The nanobody covered a mostly helical surface of its target, a nuclear transport factor 2 family protein from Pseudonocardia. The site ran from an acidic patch beside a proline, along a helix bearing small and hydrophobic side chains, to another helix near the end of the chain. The structures and binding effects described here were all computed, and none was measured.

Target sequence: MTDEPIRTFLDALHSGDPERMQAVLADDVVLNSPILDDPIIGSGPATAVLGLLSSIIDDLTFGEVLTGEVHVAVHLTGTVDAHPIEAVDHLEFDPAGRVRTMTVLARPLAAVVALQNRLAPTLGAPALALVPEGAGGAGASA

Starting nanobody: QVQLQESGGGLVQAGGSLRLSCAASGSIFSSDAMGWYRQAPGKQREFVAISLGTLTNPAGSVKGRFTISRDNAKNTVYLQMNSLEPEDTAVYYCNVIAGNDLYWGQGTQVTVSA

Co-folded model of the target and the binder:
């Protein structure tokens, strides 16, 4: 695989432009989020969600690109509500050089929870609270 | 199938405010993404703000100054622009993503004088 499809996808994602983003996605693209069990399917829905994610994640920066025979992995970093987030976009391209499958893997837990809580009302994911172990008996009244 | 009409642009002095509106005709749902973009002469189109479902989010460059809001009963999205700067001068476009189809408005000019 040449690096042109990879570069075109990363440029589109960084641009925030929905027309450029949809152009690099297969019509039947499957987007697997780090949050939802069910995939987001279709270039329109995926474009909308990726646009929203790009607006939530501050200072989105691409790191190393790892190219396998079939898949590409792109390291990226940013910030969600002051939580540093680190992610890998795991991509499969179709023969036309458009993304057919995209799986987003992200860390650390606190940043992923912050992301989920920003998306909860839109994507149907529940809002979460992190409670440290050993914070039990937080109040006799509680 | 979806038609978009922006309004509310104009000339304003630096530090002023404007409110843009974008009314959509045709079949759209509250789950369809609506957004604002802008393009200054000689520059690429730039993301400004997005509304998807109940979530709204401005771009980082305008966070704190611009607010997107949505009235689903009227199929209308708004962009409240405060503390305007000459660098905000551009044509502002409304966008809707419905299914796999992207729709754009014709644009409304915003000009911010020093």
């Amino acid at each position: 695989m040449t690096d042109e499809p990879i570069r075109t996808f990363l440029d589109a994602l960084h641009s925030g432009d929905p027309e450029r983003m949809q152009a690099v996605l297969a019509d039947d693209v499957v987007l697997n989020s780090p949050i939802l069990d069910d995939p987001i399917i279709g270039s329109g829905p995926a474009t909308a969600v990726l646009g929203l994610l790009s607006s939530i994640i501050d200072d989105l920066t691409f790191g190393e690109v790892l190219t396998g025979e079939v898949h590409v992995a792109v390291h990226l970093t940013g910030t969600v509500d002051a939580h540093p987030i680190e992610a890998v976009d795991h991509l499969e391209f179709d023969p036309a050089g458009r993304v057919r499958t995209m799986t987003v893997l992200a860390r650390p837990l606190a940043a992923v929870v912050a992301l989920q809580n920003r998306l909860a009302p839109t994507l149907g994911a529940p809002a979460l609270a992190l409670v440290p172990e050993g914070a039990g008996g937080a109040g006799a009244s509680a | 199938q979806v038609q978009l009409q922006e309004s509310g642009g104009g000339l304003v002095q630096a530090g002023g405010s404007l409110r843009l509106s974008c009314a959509a005709s045709g079949s759209i749902f509250s789950s369809d993404a609506m957004g604002w973009y802008r393009q200054a002469p000689g520059k690429q189109r730039e993301f400004v703000a997005i509304s998807l479902g109940t979530l709204t989010n401005p771009a980082g460059s305008v966070k704190g100054r611009f607010t997107i809001s949505r009235d689903n009963a009227k199929n209308t999205v708004y962009l409240q622009m405060n503390s305007l700067e000459p660098e905000d001068t551009a044509v502002y476009y409304c966008n809707v993503i419905a299914g796999n189809d992207l729709y754009w408005g014709q644009g409304t000019q915003v000009t911010v004088s020093a």

In the starting model, the binder's CDR3 loop lay against target Q22, D27, S43 and G44, while CDR2 reached target L52, R118 and T122. The framework took part too, with binder R45 forming salt bridges to target D17 and E19.

## Mutant 1: N95->R

Swapping N95->R in CDR3 gave a poorer predicted binder than the starting design. The asparagine had only grazed target P18. Arginine may have been too long for the space, but it could not be placed reliably, so the cause stayed uncertain.

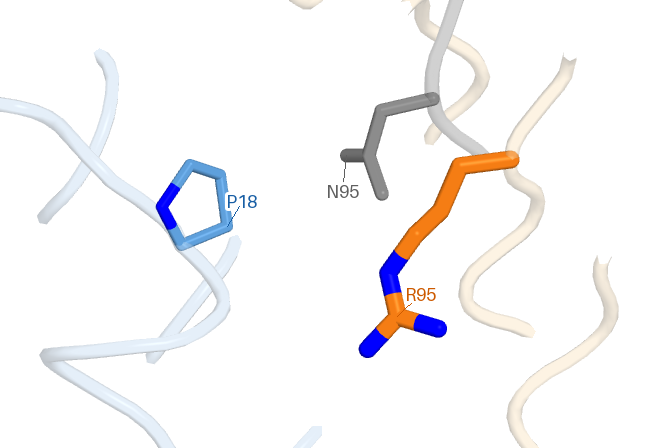
The N95->R swap, with the old side chain in gray, the new one in orange and target P18 in blue. The close-ups each come from a single predicted structure, whose polar contacts are dashed; the discussion ignores those that don't recur across predictions.

## Mutant 2: L55->Y

The CDR2 swap L55->Y came out about level in the prediction and was not kept. Leucine had brushed target L119 and T122. Tyrosine rested against both, reached target L52 and R118, and made hydrogen bonds with R118 and T122. The added contacts brought no evident benefit.

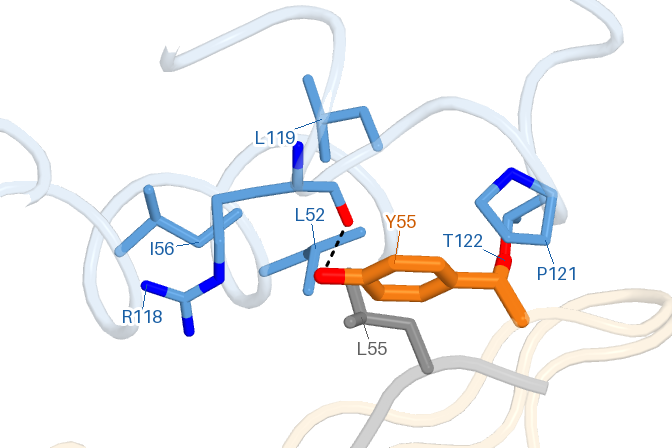
L55->Y beside target L52, R118, L119 and T122.

## Mutant 3: N100->T

By the score, N100->T in CDR3 was far inferior to the starting design. Asparagine had hydrogen-bonded to the backbone of target D27, S43 and G44, while its own backbone bonded to target Q22. Threonine's position was uncertain, but its shorter, branched side chain probably could not reproduce that network.

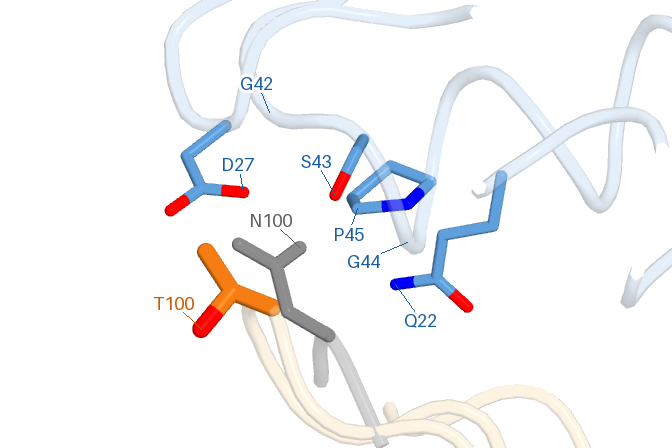
N100->T among target Q22, D27, S43 and G44.

## Mutant 4: G99->R

With G99->R, also in CDR3, the design fell far behind in the prediction. Glycine had lightly touched target G44 and P45, at the start of a helix. No dependable arrangement emerged for arginine, which may have crowded that close approach.

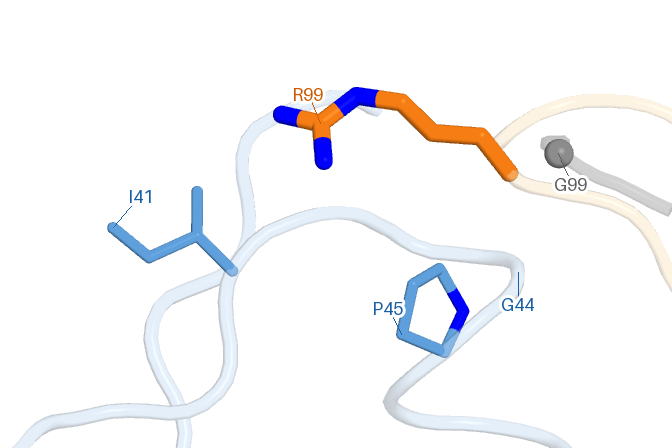
G99->R near target I41, G44 and P45.

## Mutant 5: L55->G

L55->G made a better predicted binder and became the best design so far. Leucine's light contact with target L119 and T122 gave way to equally light contact with P121 and T122. The contacts did not explain the gain, though glycine may have let CDR2 bend more comfortably.

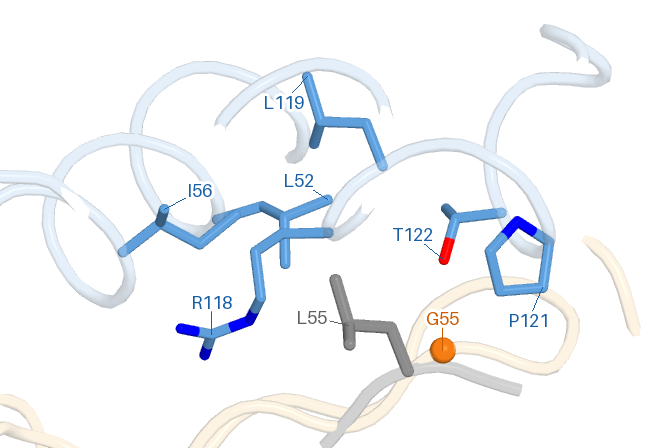
L55->G with target L119, P121 and T122.

## Mutant 6: N100->S

Added to the design carrying G55, N100->S came out far behind in the prediction. Serine's backbone still bonded to target Q22, but the bonds to target D27, S43 and G44 disappeared, as did the packing against S43. A small hydroxyl apparently could not stand in for the longer amide.

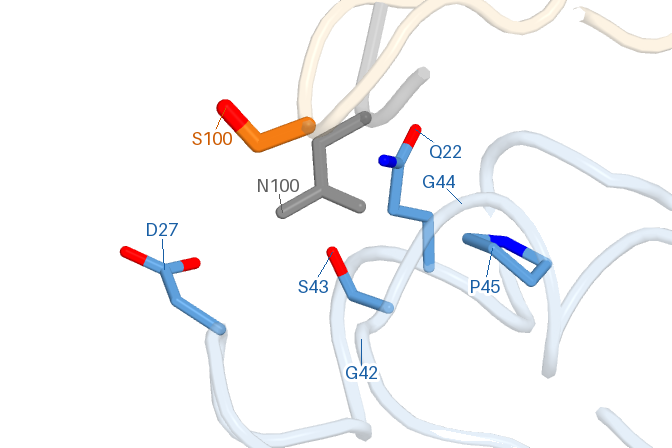
N100->S alongside target Q22, D27, S43 and G44.

## Mutant 7: N57->H

The CDR2 swap N57->H was superior by the score and was carried forward with G55. In the best design so far, asparagine had lain against target L52 and I56. Histidine kept the first of those contacts and hydrogen-bonded to target T122, while binder T54 gained a backbone bond with target P121. A ring that can both pack and hydrogen-bond plausibly suited this partly polar spot.

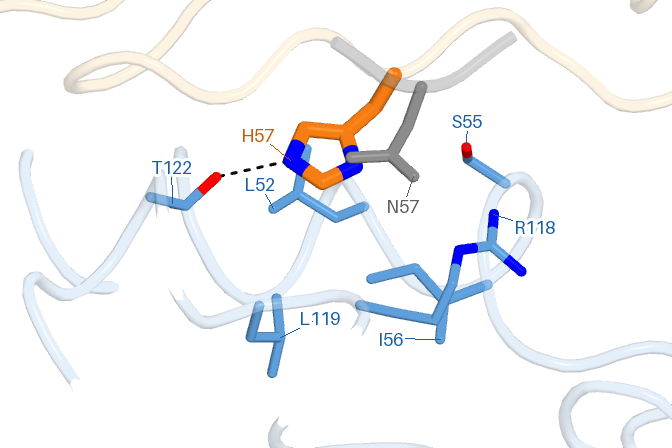
N57->H next to target L52, I56 and T122.

## Mutant 8: N100->H

N100->H was a much poorer predicted binder than the design with G55 and H57. Histidine kept the backbone bond to target Q22 and leaned on target D27, but lost the hydrogen bonds to D27, S43 and G44. Its ring presumably held its polar atoms in unsuitable positions.

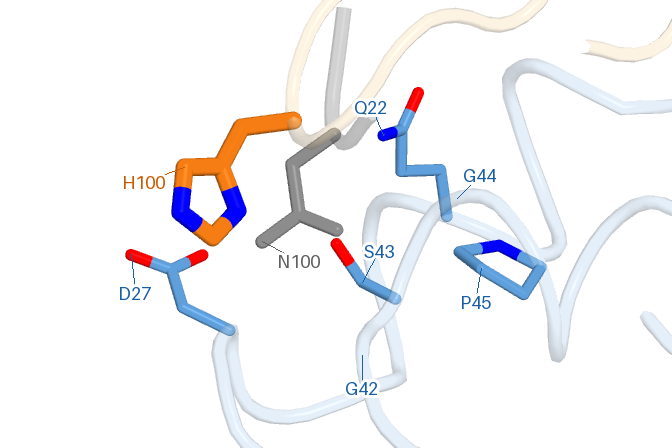
N100->H with target Q22, D27, S43 and G44.

## Mutant 9: N100->L

The N100->L mutant was far inferior by the score. Like histidine, leucine touched target D27 and retained only the hydrogen bond to target Q22. Since leucine roughly matches asparagine in shape but has no polar tip, the result suggested that the amide itself mattered.

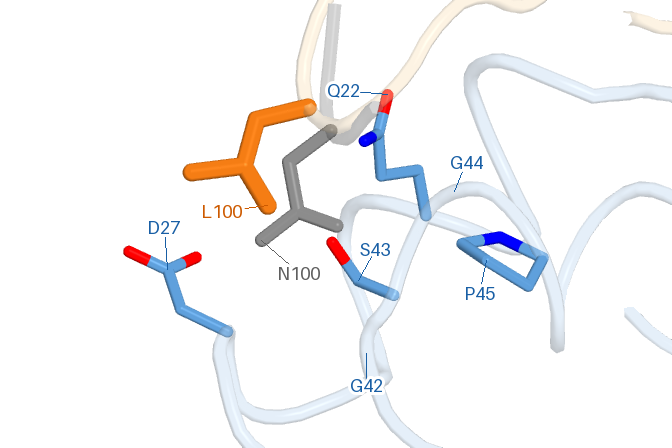
N100->L beside target Q22, D27, S43 and G44.

## Mutant 10: G99->F

In the prediction, G99->F finished far behind the best design so far. Phenylalanine made more contact than glycine, packing against target G42 and P45 and forming a backbone bond with G44, and binder I97 reached target P18. However, binder N100 lost its hydrogen bonds to target D27 and S43. Bulk here probably displaced that neighbor, which would also fit the arginine result.

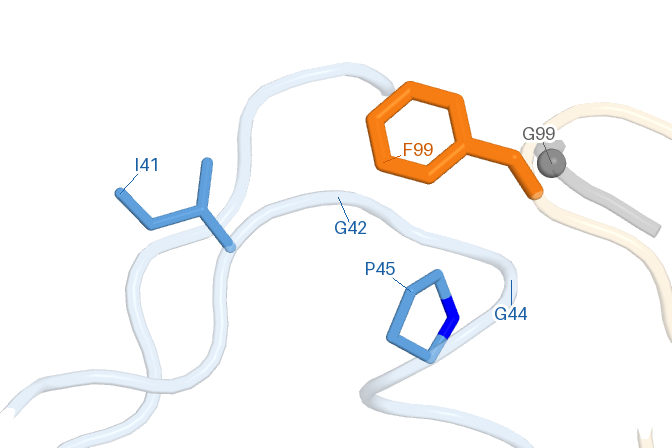
G99->F near target G42, G44 and P45.

## Mutant 11: G53->W

Making the G53->W swap in CDR2 produced a poorer predicted binder. Glycine had skimmed target P121 and T122, whereas tryptophan settled against target L123. The backbone bonds from binder L52 to target T122 and from binder T54 to target P121 were lost, suggesting that the large ring had shifted the loop.

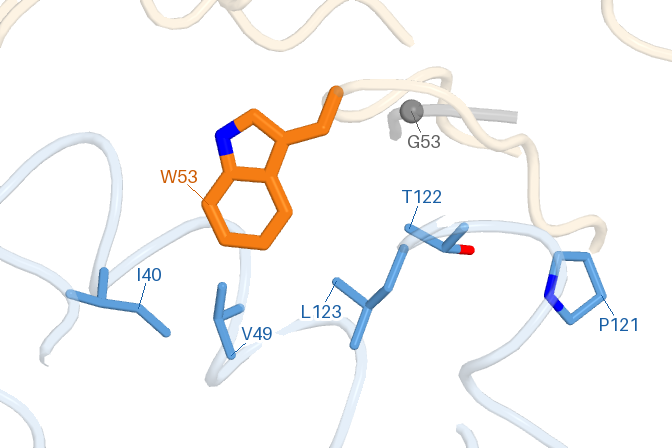
G53->W with target P121, T122 and L123.

## Mutant 12: L102->Y

L102->Y in CDR3 proved far inferior by the score. Leucine had nestled against target P18, E19 and Q22. Tyrosine could not be modelled with confidence, so a poor fit for its longer, rigid side chain remained only a possibility.

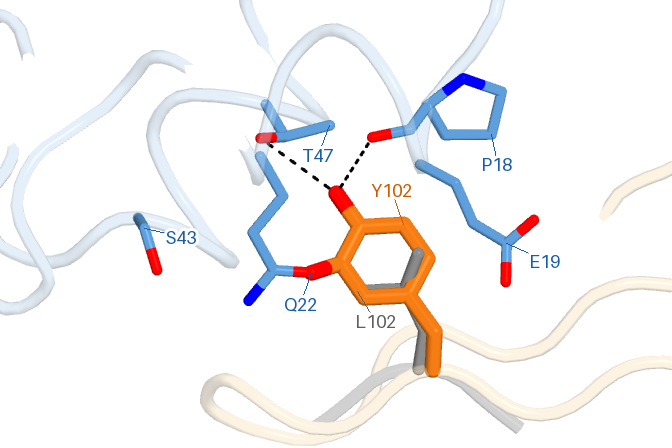
L102->Y among target P18, E19 and Q22.

## Mutant 13: G55->W

G55->W left the design far behind in the prediction. In place of glycine's glancing contacts, tryptophan pressed against target L52, I56 and T122 and hydrogen-bonded with R118 and T122. Meanwhile, binder T54 lost its backbone bond to target P121, and binder W104 lost its packing against target E19. Accommodating so large a ring may have disturbed how the whole nanobody sat.

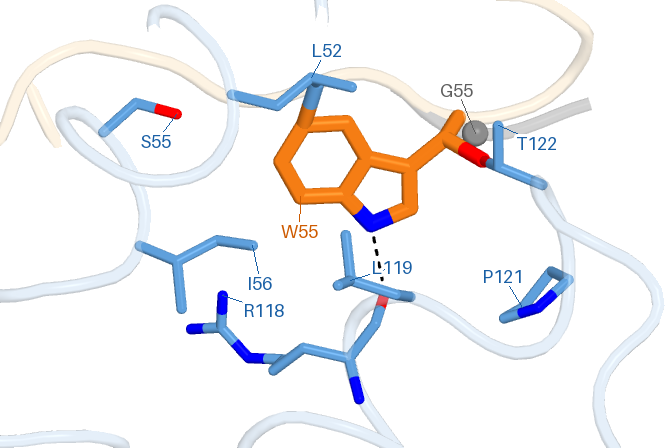
G55->W beside target L52, I56, R118 and T122.

## Mutant 14: L102->A

The L102->A mutant was a much poorer predicted binder. Its arrangement was unresolved, but alanine's methyl group was probably too small to replace leucine against target P18, E19 and Q22.

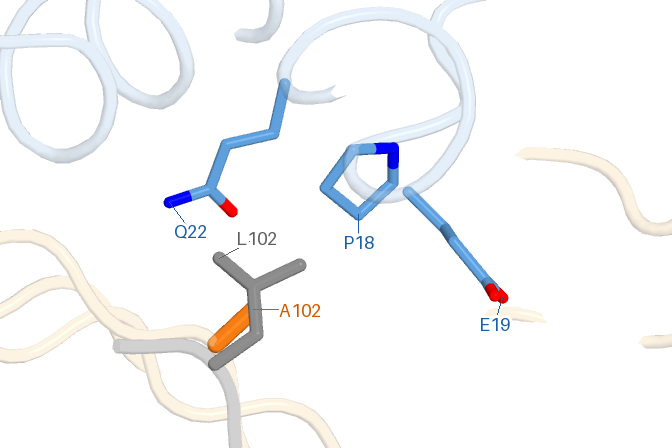
L102->A with target P18, E19 and Q22.

## Mutant 15: L102->F

By the score, L102->F was far inferior to the best design so far. Phenylalanine stayed against target P18 and Q22, gave up E19, and reached G44 and T47. Together with tyrosine and alanine, it suggested that this spot favored leucine's particular size and shape.

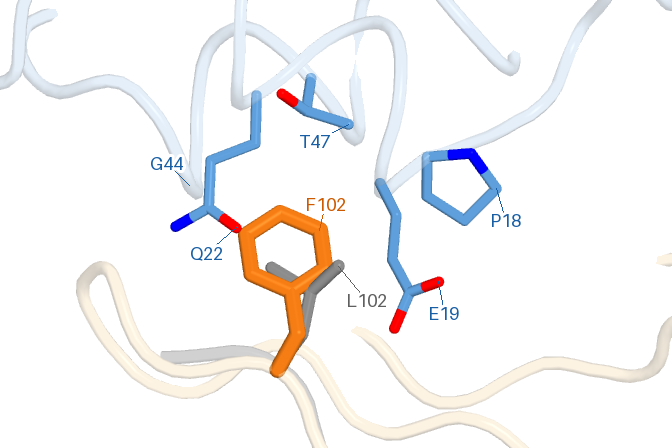
L102->F alongside target P18, E19, Q22, G44 and T47.

## Mutant 16: T54->G

T54->G in CDR2 came out ahead in the prediction and joined G55 and H57 in the best design so far. Threonine had hydrogen-bonded to target P121 through both backbone and side chain, while glycine merely brushed it. The contacts did not account for the improvement, but a more flexible turn might have relieved strain.

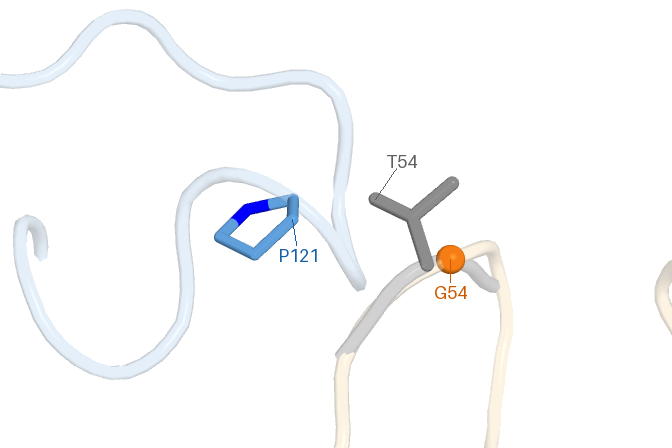
T54->G next to target P121.

## Mutant 17: L52->D

The binder's L52->D swap in CDR2 gave a much poorer predicted binder. Leucine had packed against target A48, L52 and T122, with a backbone bond to T122. Aspartate kept only the T122 packing, and binder L102 lost its packing against target Q22. Placing a charge on this largely hydrophobic patch was probably costly.

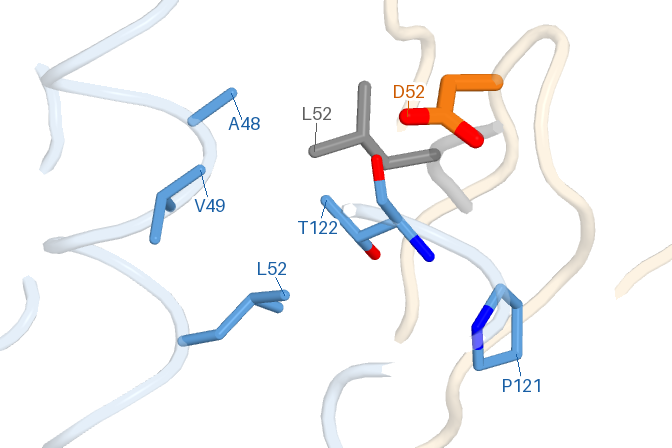
Binder L52->D among target A48, L52 and T122.

## The final design

The best design overall was mutant 16, combining L55->G, N57->H and T54->G, all in CDR2. It came out far ahead of the starting nanobody in the prediction, with a confidently modelled interface.

Final nanobody: QVQLQESGGGLVQAGGSLRLSCAASGSIFSSDAMGWYRQAPGKQREFVAISLGGGTHPAGSVKGRFTISRDNAKNTVYLQMNSLEPEDTAVYYCNVIAGNDLYWGQGTQVTVSA

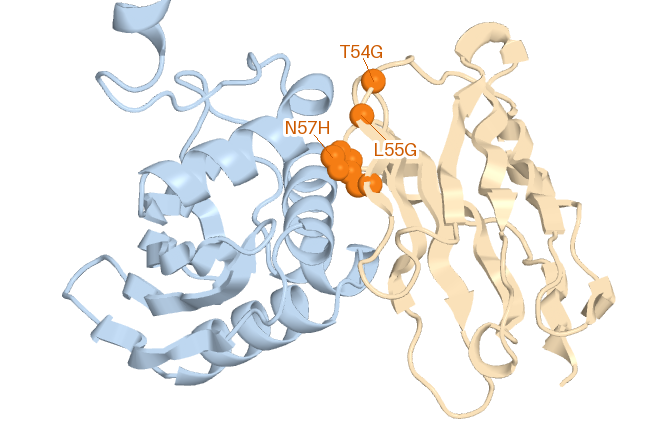
The final complex, with the target in pale blue, the binder in pale orange and the side chains that differ from the start as orange spheres.

## What this target wants

In CDR3, the predictions favored asparagine at 100 to hydrogen-bond with the target backbone, leucine at 102 to fit against target P18, E19 and Q22, and glycine at 99. In CDR2, they favored hydrophobic leucine at 52, glycines from 53 to 55, and histidine at 57 to bridge target L52 and T122.

Other binder positions supported the modelled interface but were never varied. Y37 and W104 covered target P18, R45 paired with the acidic patch, and F47, I50 and I97 lay along the central helix.

The predictions disfavored replacing the amide at binder position 100, resizing the leucine at 102, putting a negative charge at 52, or filling the loop glycines at 53, 55 and 99 with bulky side chains. Extra contacts alone were a poor guide to predicted binding, especially when they came at the expense of a neighbor's hydrogen bonds.